Interface replacements in a nanobody against Drosophila acylphosphatase

The target was acylphosphatase from Drosophila.

Target sequence: MSSQIKKSKTTTKKLVKSSPKAQLPKAAAQNQIFSCQFEVFGHVQGVFFRKHTQKKAIELGITGWCMNTTQGTVQGMLEGSLDQMTDMKYWLQHKGSPRSVIEKAVFSENEPLPINNFKMFSIRR

Starting nanobody sequence: QLQLVESGGGLVQAGGSMRLSCAASRNISFFNLGWHRQAPGKQRELVAKISLASTYYADSVKGRFTISRDNTKNTVYLQMNSLKVEDTAVYYCAAEDWRTFETYWGQGTQVTVSS

The predicted pose of the binder on its target:
């Protein structure tokens, strides 16, 4: 009885909290979902930018949405792992749709989520 | 649930200035925020919006009105300068949640511009 308690199987999870520098194991960190707002400036409306954003998001496994704004930008939300977010943000900053001209992309801080809020990546009105 | 409360309205003479405030009951960083107005006998119209990094103004108020937000105070503002009698309306604060797409409205504050 007492023997099992010290290293009790029930308390094995405490090891996670005791690792200050690598508290999130690589596998767990890769499973962590983040959310991020974005807004893209430039010639990004009327050039199929939202359709290509959706296609790229699906390829990367990113969920969320995007839409045209009245001020001429494209805004939206991204949900994904840090690796997925890095690739998606690079595409939004530097690639875009074939006829688009990206002047800049602005992102909020990545915020951790327990699970995705969106089931897919949709185009919103 | 988000609650929005406008303040700062009242009576002002043409050419004057006024600042409206809209206090939100919780964090507004995931919201697009805006001001709308409704004059007597008219439909409610968009006056100004502020998103993550950009603003929009209706043509009738460009150069005279400025929208801003202070996320640390959960507040959005509308600075109105060079007011005209035509700016007389009830002004409503609006917030659209980026995650749920729900839109929340305040109860409105009356702005009356006298000549």
């Amino acid at each position: 009885m007492s023997s099992q308690i010290k290293k009790s199987k029930t308390t094995t999870k405490k090891l996670v909290k005791s690792s200050p520098k690598a508290q999130l194991p690589k596998a767990a960190a890769q499973n962590q979902i983040f959310s991020c707002q974005f807004e893209v400036f430039g010639h990004v409306q009327g050039v199929f930018f939202r359709k290509h954003t959706q296609k790229k998001a699906i390829e990367l496994g990113i969920t969320g949405w995007c839409m045209n704004t009245t001020q001429g930008t494209v805004q939206g939300m991204l949900e994904g792992s840090l690796d997925q977010m890095t690739d998606m943000k690079y595409w939004l900053q530097h690639k875009g749709s074939p006829r688009s001209v990206i002047e800049k992309a602005v992102f909020s801080e990545n915020e951790p989520l327990p699970i995705n809020n969106f089931k897919m990546f949709s185009i919103r009105r | 649930q988000l609650q929005l409360v406008e303040s700062g309205g009242g009576l002002v003479q043409a050419g004057g200035s006024m600042r409206l405030s809209c206090a939100a009951s919780r964090n507004i960083s995931f919201f697009n925020l805006g001001w709308h107005r409704q004059a007597p006998g008219k439909q409610r119209e968009l006056v100004a919006k502020i998103s993550l990094a950009s603003t929009y103004y209706a043509d009738s108020v460009k150069g005279r009105f400025t929208i801003s937000r202070d996320n640390t105070k959960n507040t959005v503002y509308l600075q109105m300068n060079s007011l005209k009698v035509e700016d007389t309306a009830v002004y409503y604060c609006a917030a659209e949640d980026w995650r749920t797409f729900e839109t929340y409205w305040g109860q409105g504050t009356q702005v009356t511009v006298s000549s």

All structures and effects on binding described here were predicted by computation, and none was measured in the laboratory.

The first mutant changed binder leucine 52 to glycine (numbering runs sequentially along each chain). From CDR2, the leucine had rested against target Gln37, Phe38, Glu39, Val106 and Phe107. With glycine, the binder was predicted to hold the target far less firmly, and the starting sequence remained the working design. No reliable complex emerged, probably because removing the side chain uncovered these target strands and loosened the loop.

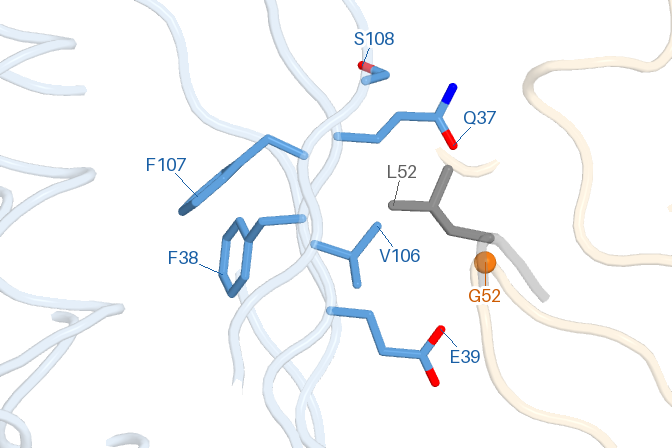
Leucine 52 to glycine is overlaid on the earlier pose near target Gln37, Phe38 and Val106, with the old side chain gray, the new residue orange and target residues blue. Dashes in these pictures mark polar contacts in a single prediction; the text counts only contacts that most of the models share.

The next replacement was serine 54 to threonine, also in CDR2. The serine had hydrogen-bonded to target Glu39 and Gln71 and touched Phe41. With threonine in place, the modelled binder fell far short of the working design and was set aside. Thr54 kept the Glu39 bond and the Phe41 contact but lost Gln71, while binder Phe30 gained a contact with target Ser35. The added methyl may have disturbed the hydrogen bonding in this version of the loop.

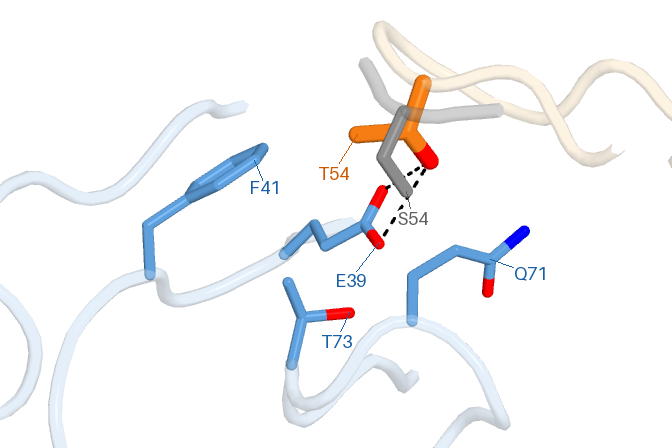
Serine 54 to threonine is shown with target Glu39, Phe41 and Gln71.

One mutant combined serine 29 to threonine in CDR1 with arginine 99 to proline and phenylalanine 101 to serine in CDR3. The Ser29 backbone had bonded to target Gln37, Arg99 had leaned on target Met77, and Phe101 had met target Trp65, Phe118 and Arg124. Predicted engagement faded sharply, and the mutant was dropped. It had no dependable placement. Proline may have distorted CDR3, and serine removed an aromatic surface, but the effects could not be separated.

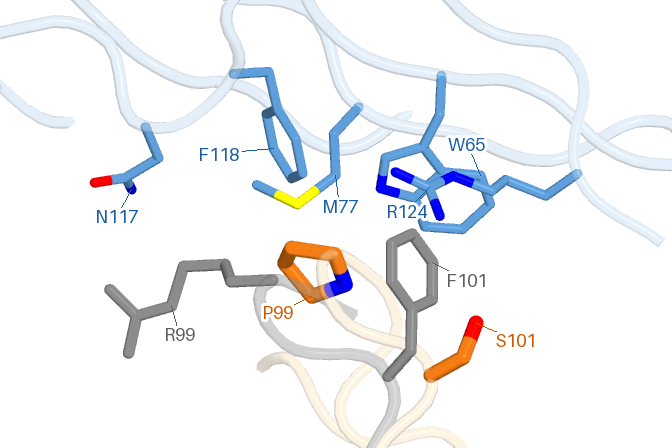
Arginine 99 to proline and phenylalanine 101 to serine are overlaid on the earlier pose beside target Trp65, Met77 and Phe118.

Binder leucine 52, tryptophan 98 and phenylalanine 101 were then each changed to glutamine. Leu52 and Phe101 had covered the patches around target Val106 and Phe118, respectively. Trp98, in CDR3, had lain across target Gln37, Trp65, Gln75, Gly76 and Met77, its backbone bonded to Trp65. Computed affinity fell steeply, and the working design stood. No convincing complex formed, plausibly because too much hydrophobic surface became polar at once.

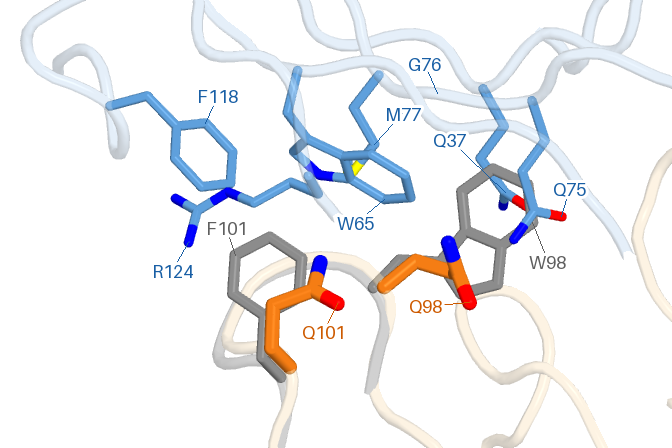
Tryptophan 98 to glutamine and phenylalanine 101 to glutamine are overlaid on the earlier pose near target Trp65, Met77 and Phe118.

In CDR2, serine 54 to lysine came with tyrosine 56 to tryptophan. The serine had bridged target Glu39 and Gln71, and the tyrosine had lain against target Thr70 and Gln71. The pair greatly decreased predicted affinity and was not kept. The binder's position became uncertain. Although lysine could in principle pair with Glu39, either larger side chain may have crowded this edge of the site.

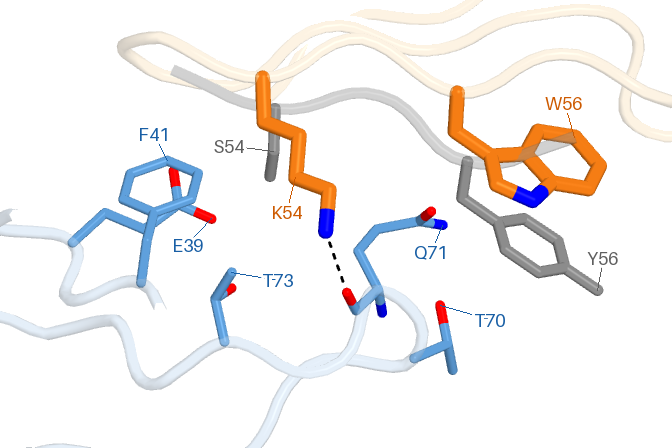
Serine 54 to lysine and tyrosine 56 to tryptophan appear with target Glu39, Thr70 and Gln71.

Another mutant carried asparagine 32 to aspartate in CDR1, leucine 52 to phenylalanine and serine 54 to threonine. Asn32 had bonded to target Gln75, while Leu52 and Ser54 had both contacted target Glu39. Relative to the working design, these replacements strengthened the predicted association, and all were carried forward.

Phe52 kept the leucine's contacts and also reached target Ser108. Asp32 had no lasting partner, and Thr54 touched target Glu39 and Phe41 without hydrogen bonding. The bonds from binder Ser29 to target Gln37 and binder Ser51 to target Glu39 also disappeared. Broader coverage by the ring may have outweighed those losses, though this mutant alone could not show that. Threonine 54, so costly by itself, was accommodated in this company.

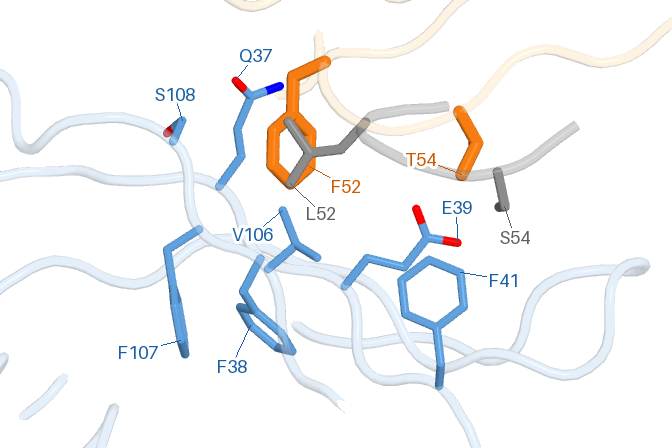
Leucine 52 to phenylalanine and serine 54 to threonine are shown against target Glu39, Phe41, Val106 and Ser108.

Binder phenylalanine 52 to isoleucine followed, removing the ring that spanned target Gln37 to Glu39 and Val106 to Ser108. With isoleucine, the binder was expected to grip the target much less firmly, so phenylalanine stayed. No trustworthy arrangement was found. A side chain that branches next to the backbone may fit poorly against these strands.

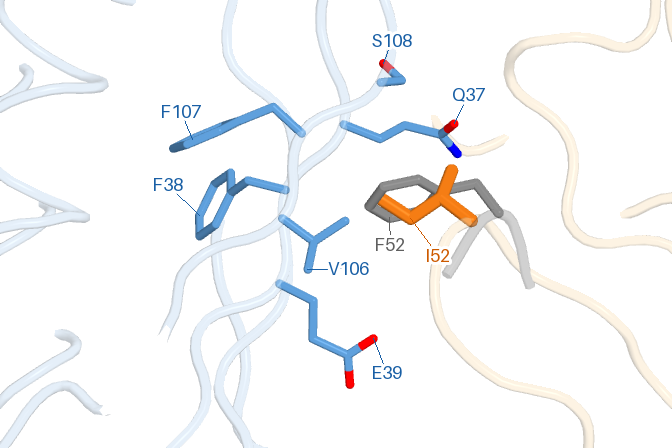
Phenylalanine 52 to isoleucine is shown beside target Phe38, Val106 and Phe107.

The same ring was next exchanged by reverting phenylalanine 52 to leucine. With leucine in place, the binder appeared to underperform the working design in the prediction, and the reversion was discarded. Leu52 still touched target Gln37, Phe38, Val106 and Ser108 but missed Glu39 and Phe107. This isolated a contribution from phenylalanine in this background, probably through its wider, flatter surface.

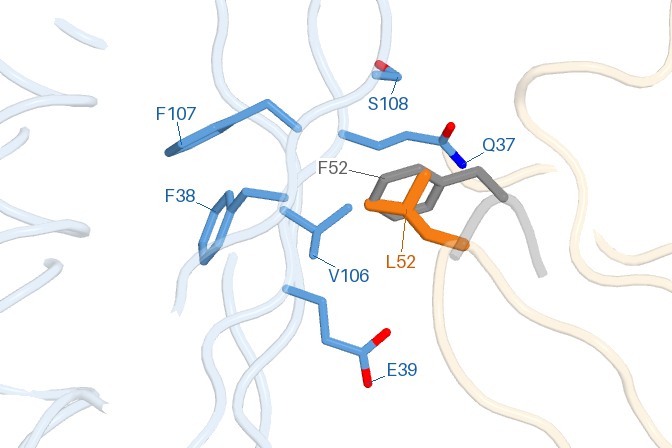
Phenylalanine 52 to leucine appears with target Gln37, Glu39, Val106 and Phe107.

Phenylalanine 52 to tyrosine added a hydroxyl to the binder ring lying against target Phe38 and Phe107. Modelled engagement dropped heavily, and the working design was unchanged. The mutant could not be placed with confidence, perhaps because the hydroxyl found neither room nor a bonding partner.

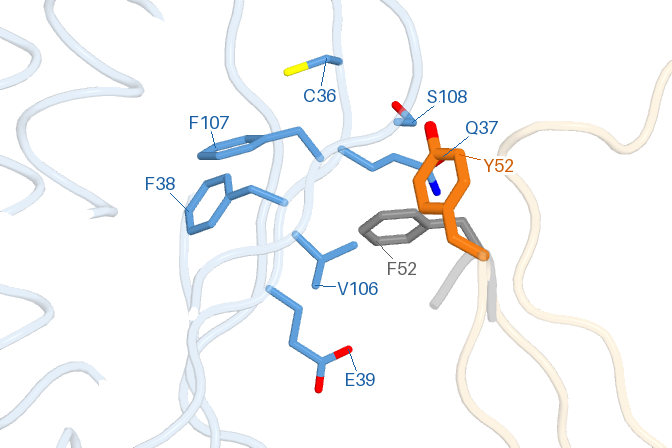
Phenylalanine 52 to tyrosine is overlaid on the earlier pose near target Cys36, Phe38 and Ser108.

In CDR3, arginine 99 to asparagine was paired with phenylalanine 101 to isoleucine. The arginine had touched target Met77, and the phenylalanine target Trp65, Phe118 and Arg124. Predicted affinity fell a long way, and neither replacement was retained. There was no well-defined complex. Losing a ring among aromatic neighbours was a plausible cause, although the shorter residue at 99 could also have mattered.

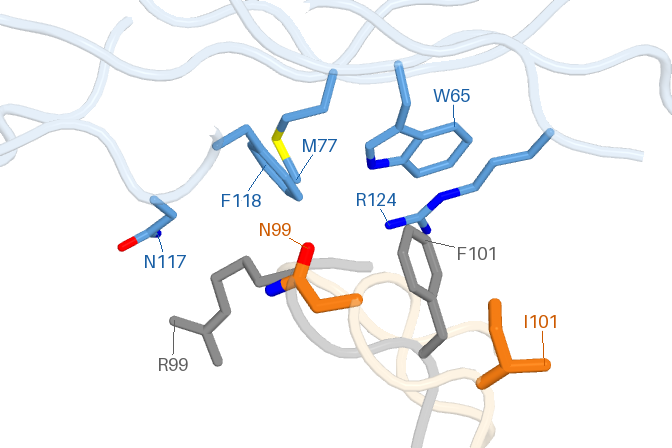
Arginine 99 to asparagine and phenylalanine 101 to isoleucine are shown with target Trp65, Met77, Phe118 and Arg124.

Phenylalanine 52 to glutamine, glutamate 96 to tryptophan and tryptophan 98 to tyrosine came together. Binder Phe52 and Trp98 had both covered target strands around Gln37, whereas Glu96 in CDR3 had only grazed target Arg124. The combination severely decreased computed affinity and was rejected. No clear binding mode remained. The sensitivity of position 52 made glutamine a suspect, without clearing the other replacements.

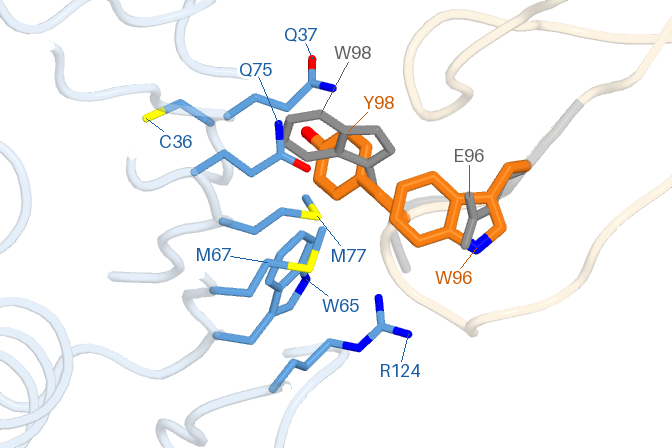
Tryptophan 98 to tyrosine and glutamate 96 to tryptophan are overlaid on the earlier pose near target Trp65, Met77 and Arg124.

Phenylalanine 30 to arginine in CDR1 was then combined with arginine 99 to leucine. Phe30 had lain against target Gln37, Met77 and Glu111, and Arg99 against Met77. Relative to the working design, the pair strengthened the modelled association, and both were adopted.

Arg30 formed a salt bridge with target Glu111 and hydrogen bonds to Ser35, Gln37 and Ser108. Leu99 kept target Met77 and reached Asn117 and Phe118, while binder Phe101 lost its Phe118 contact. Arginine seemed to suit a polar, acidic patch that a phenyl ring could only cover, and leucine offered a nonpolar surface to Met77 and Phe118.

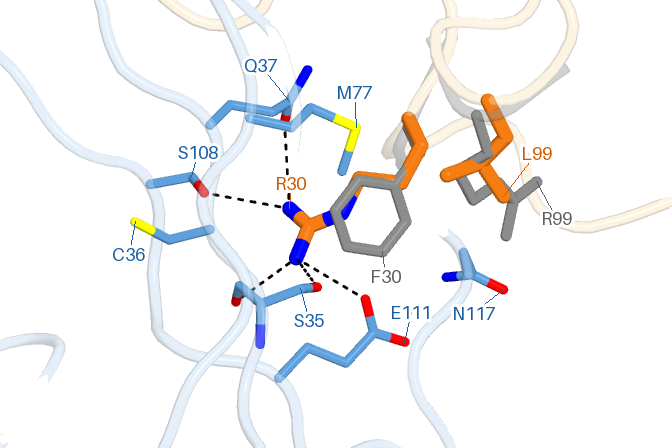
Phenylalanine 30 to arginine and arginine 99 to leucine appear with target Ser35, Met77, Glu111 and Asn117.

A double reversion took binder phenylalanine 52 to leucine and leucine 99 to arginine. The ring had spanned the target's Phe38 and Phe107 strands, and Leu99 had extended from target Met77 to Phe118. The mutant was predicted to hold the target about as firmly, and the working design was kept. Leu52 missed target Glu39 and Phe107, and Arg99 touched only Met77. Possibly in compensation, binder Ser51 bonded to target Gln75, and binder Ala53 engaged target Glu39 and Phe41. This mutant differed from the earlier, weaker leucine revertant only by Arg30, which pointed to that arginine as a source of the gain.

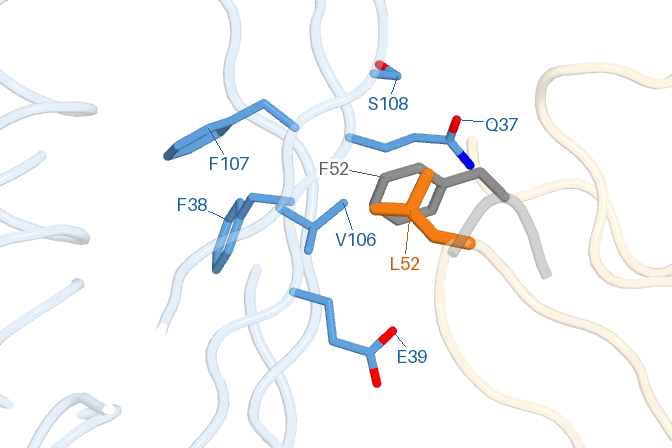
Phenylalanine 52 to leucine is shown against target Gln37, Phe38, Val106 and Ser108.

Tryptophan 98 to asparagine removed the binder's large ring from target Gln37, Trp65 and Gln75 to Met77. With asparagine in place, the binder roughly matched the working design in predicted binding, and tryptophan was retained. Asn98 preserved the backbone bond to Trp65, still touched Trp65 and Met77, and bonded to Gln37. Binder Ser29, Asp32 and Ser51 gained hydrogen bonds, while Arg30 lost those to target Ser35 and Gln37. A rearranged polar network apparently made up for the missing ring.

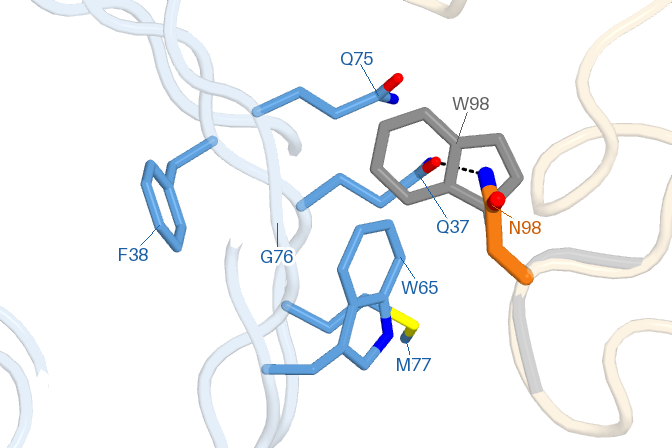
Tryptophan 98 to asparagine appears with target Gln37, Trp65 and Met77.

Arginine 30 to serine shortened the binder side chain that had paired with target Glu111 and bonded to Ser35, Gln37 and Ser108. Predicted engagement weakened, so arginine stayed. Ser30 merely brushed Gln37, presumably lacking both the reach and the charge that this patch favored.

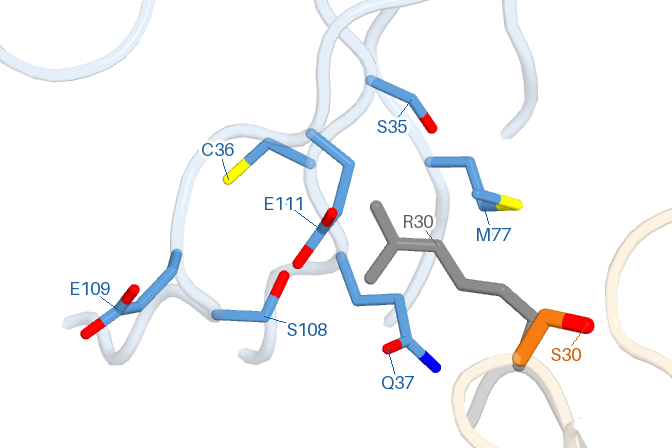
Arginine 30 to serine is shown with target Ser35, Gln37, Ser108 and Glu111.

Threonine 55 to histidine altered a CDR2 residue that had made no persistent contact with the target. Computed affinity rose, and histidine was carried forward. His55 itself only skimmed target Gln71, but binder Ser51 gained a bond to target Gln75, and binder Ala53 gained a backbone bond to target Glu39 and a contact with Phe41. The histidine's own contact did not explain the result, and it may have acted by settling the loop.

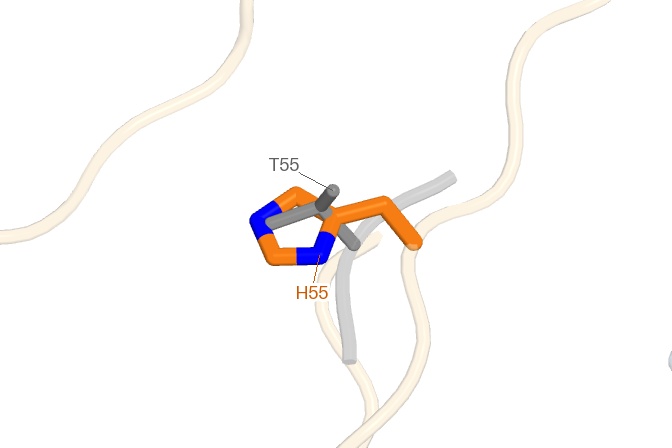
Threonine 55 to histidine is shown with no target residue near enough to draw.

That mutant was the best design overall, predicted to bind far better than the start. It carried phenylalanine 30 to arginine, asparagine 32 to aspartate, leucine 52 to phenylalanine, serine 54 to threonine, threonine 55 to histidine and arginine 99 to leucine.

Final nanobody sequence: QLQLVESGGGLVQAGGSMRLSCAASRNISRFDLGWHRQAPGKQRELVAKISFATHYYADSVKGRFTISRDNTKNTVYLQMNSLKVEDTAVYYCAAEDWLTFETYWGQGTQVTVSS

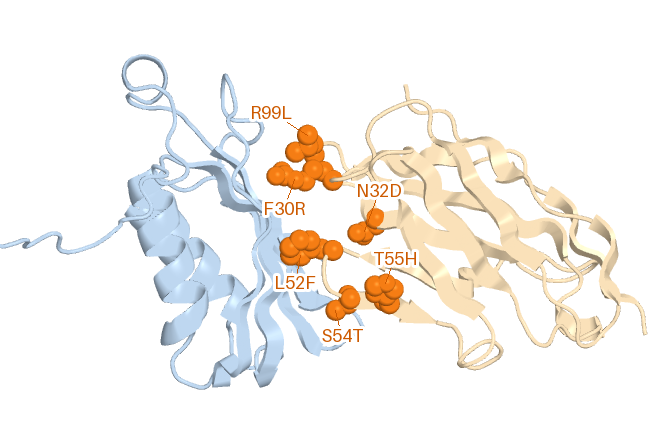
The whole final complex is shown with the target pale blue, the binder pale orange and the side chains that differ from the start as orange spheres.

Taken together, the predictions favored a binder that covered the target's strands with hydrophobic side chains and met the nearby charges. At binder position 30 they favored a long, positive side chain reaching target Glu111. At 52 they favored phenylalanine, with leucine workable in some backgrounds. Histidine was preferred at 55, apparently to help the neighbouring CDR2 residues meet target Glu39, Phe41 and Gln75. Binder Asp32 and Thr54 were never shown to help individually.

In CDR3, the favored design set Trp98, Leu99 and Phe101 against the target's Trp65, Met77 and Phe118 surface, and paired Glu96 with target Arg124. Position 98 also accepted asparagine, which kept the backbone bond to Trp65. The predictions argued against glycine, isoleucine or tyrosine at 52 and serine at 30. More tentatively, since these changes came only in combinations, they disfavored losing the ring at 101, placing proline at 99, and adding bulk at 54 and 56 together.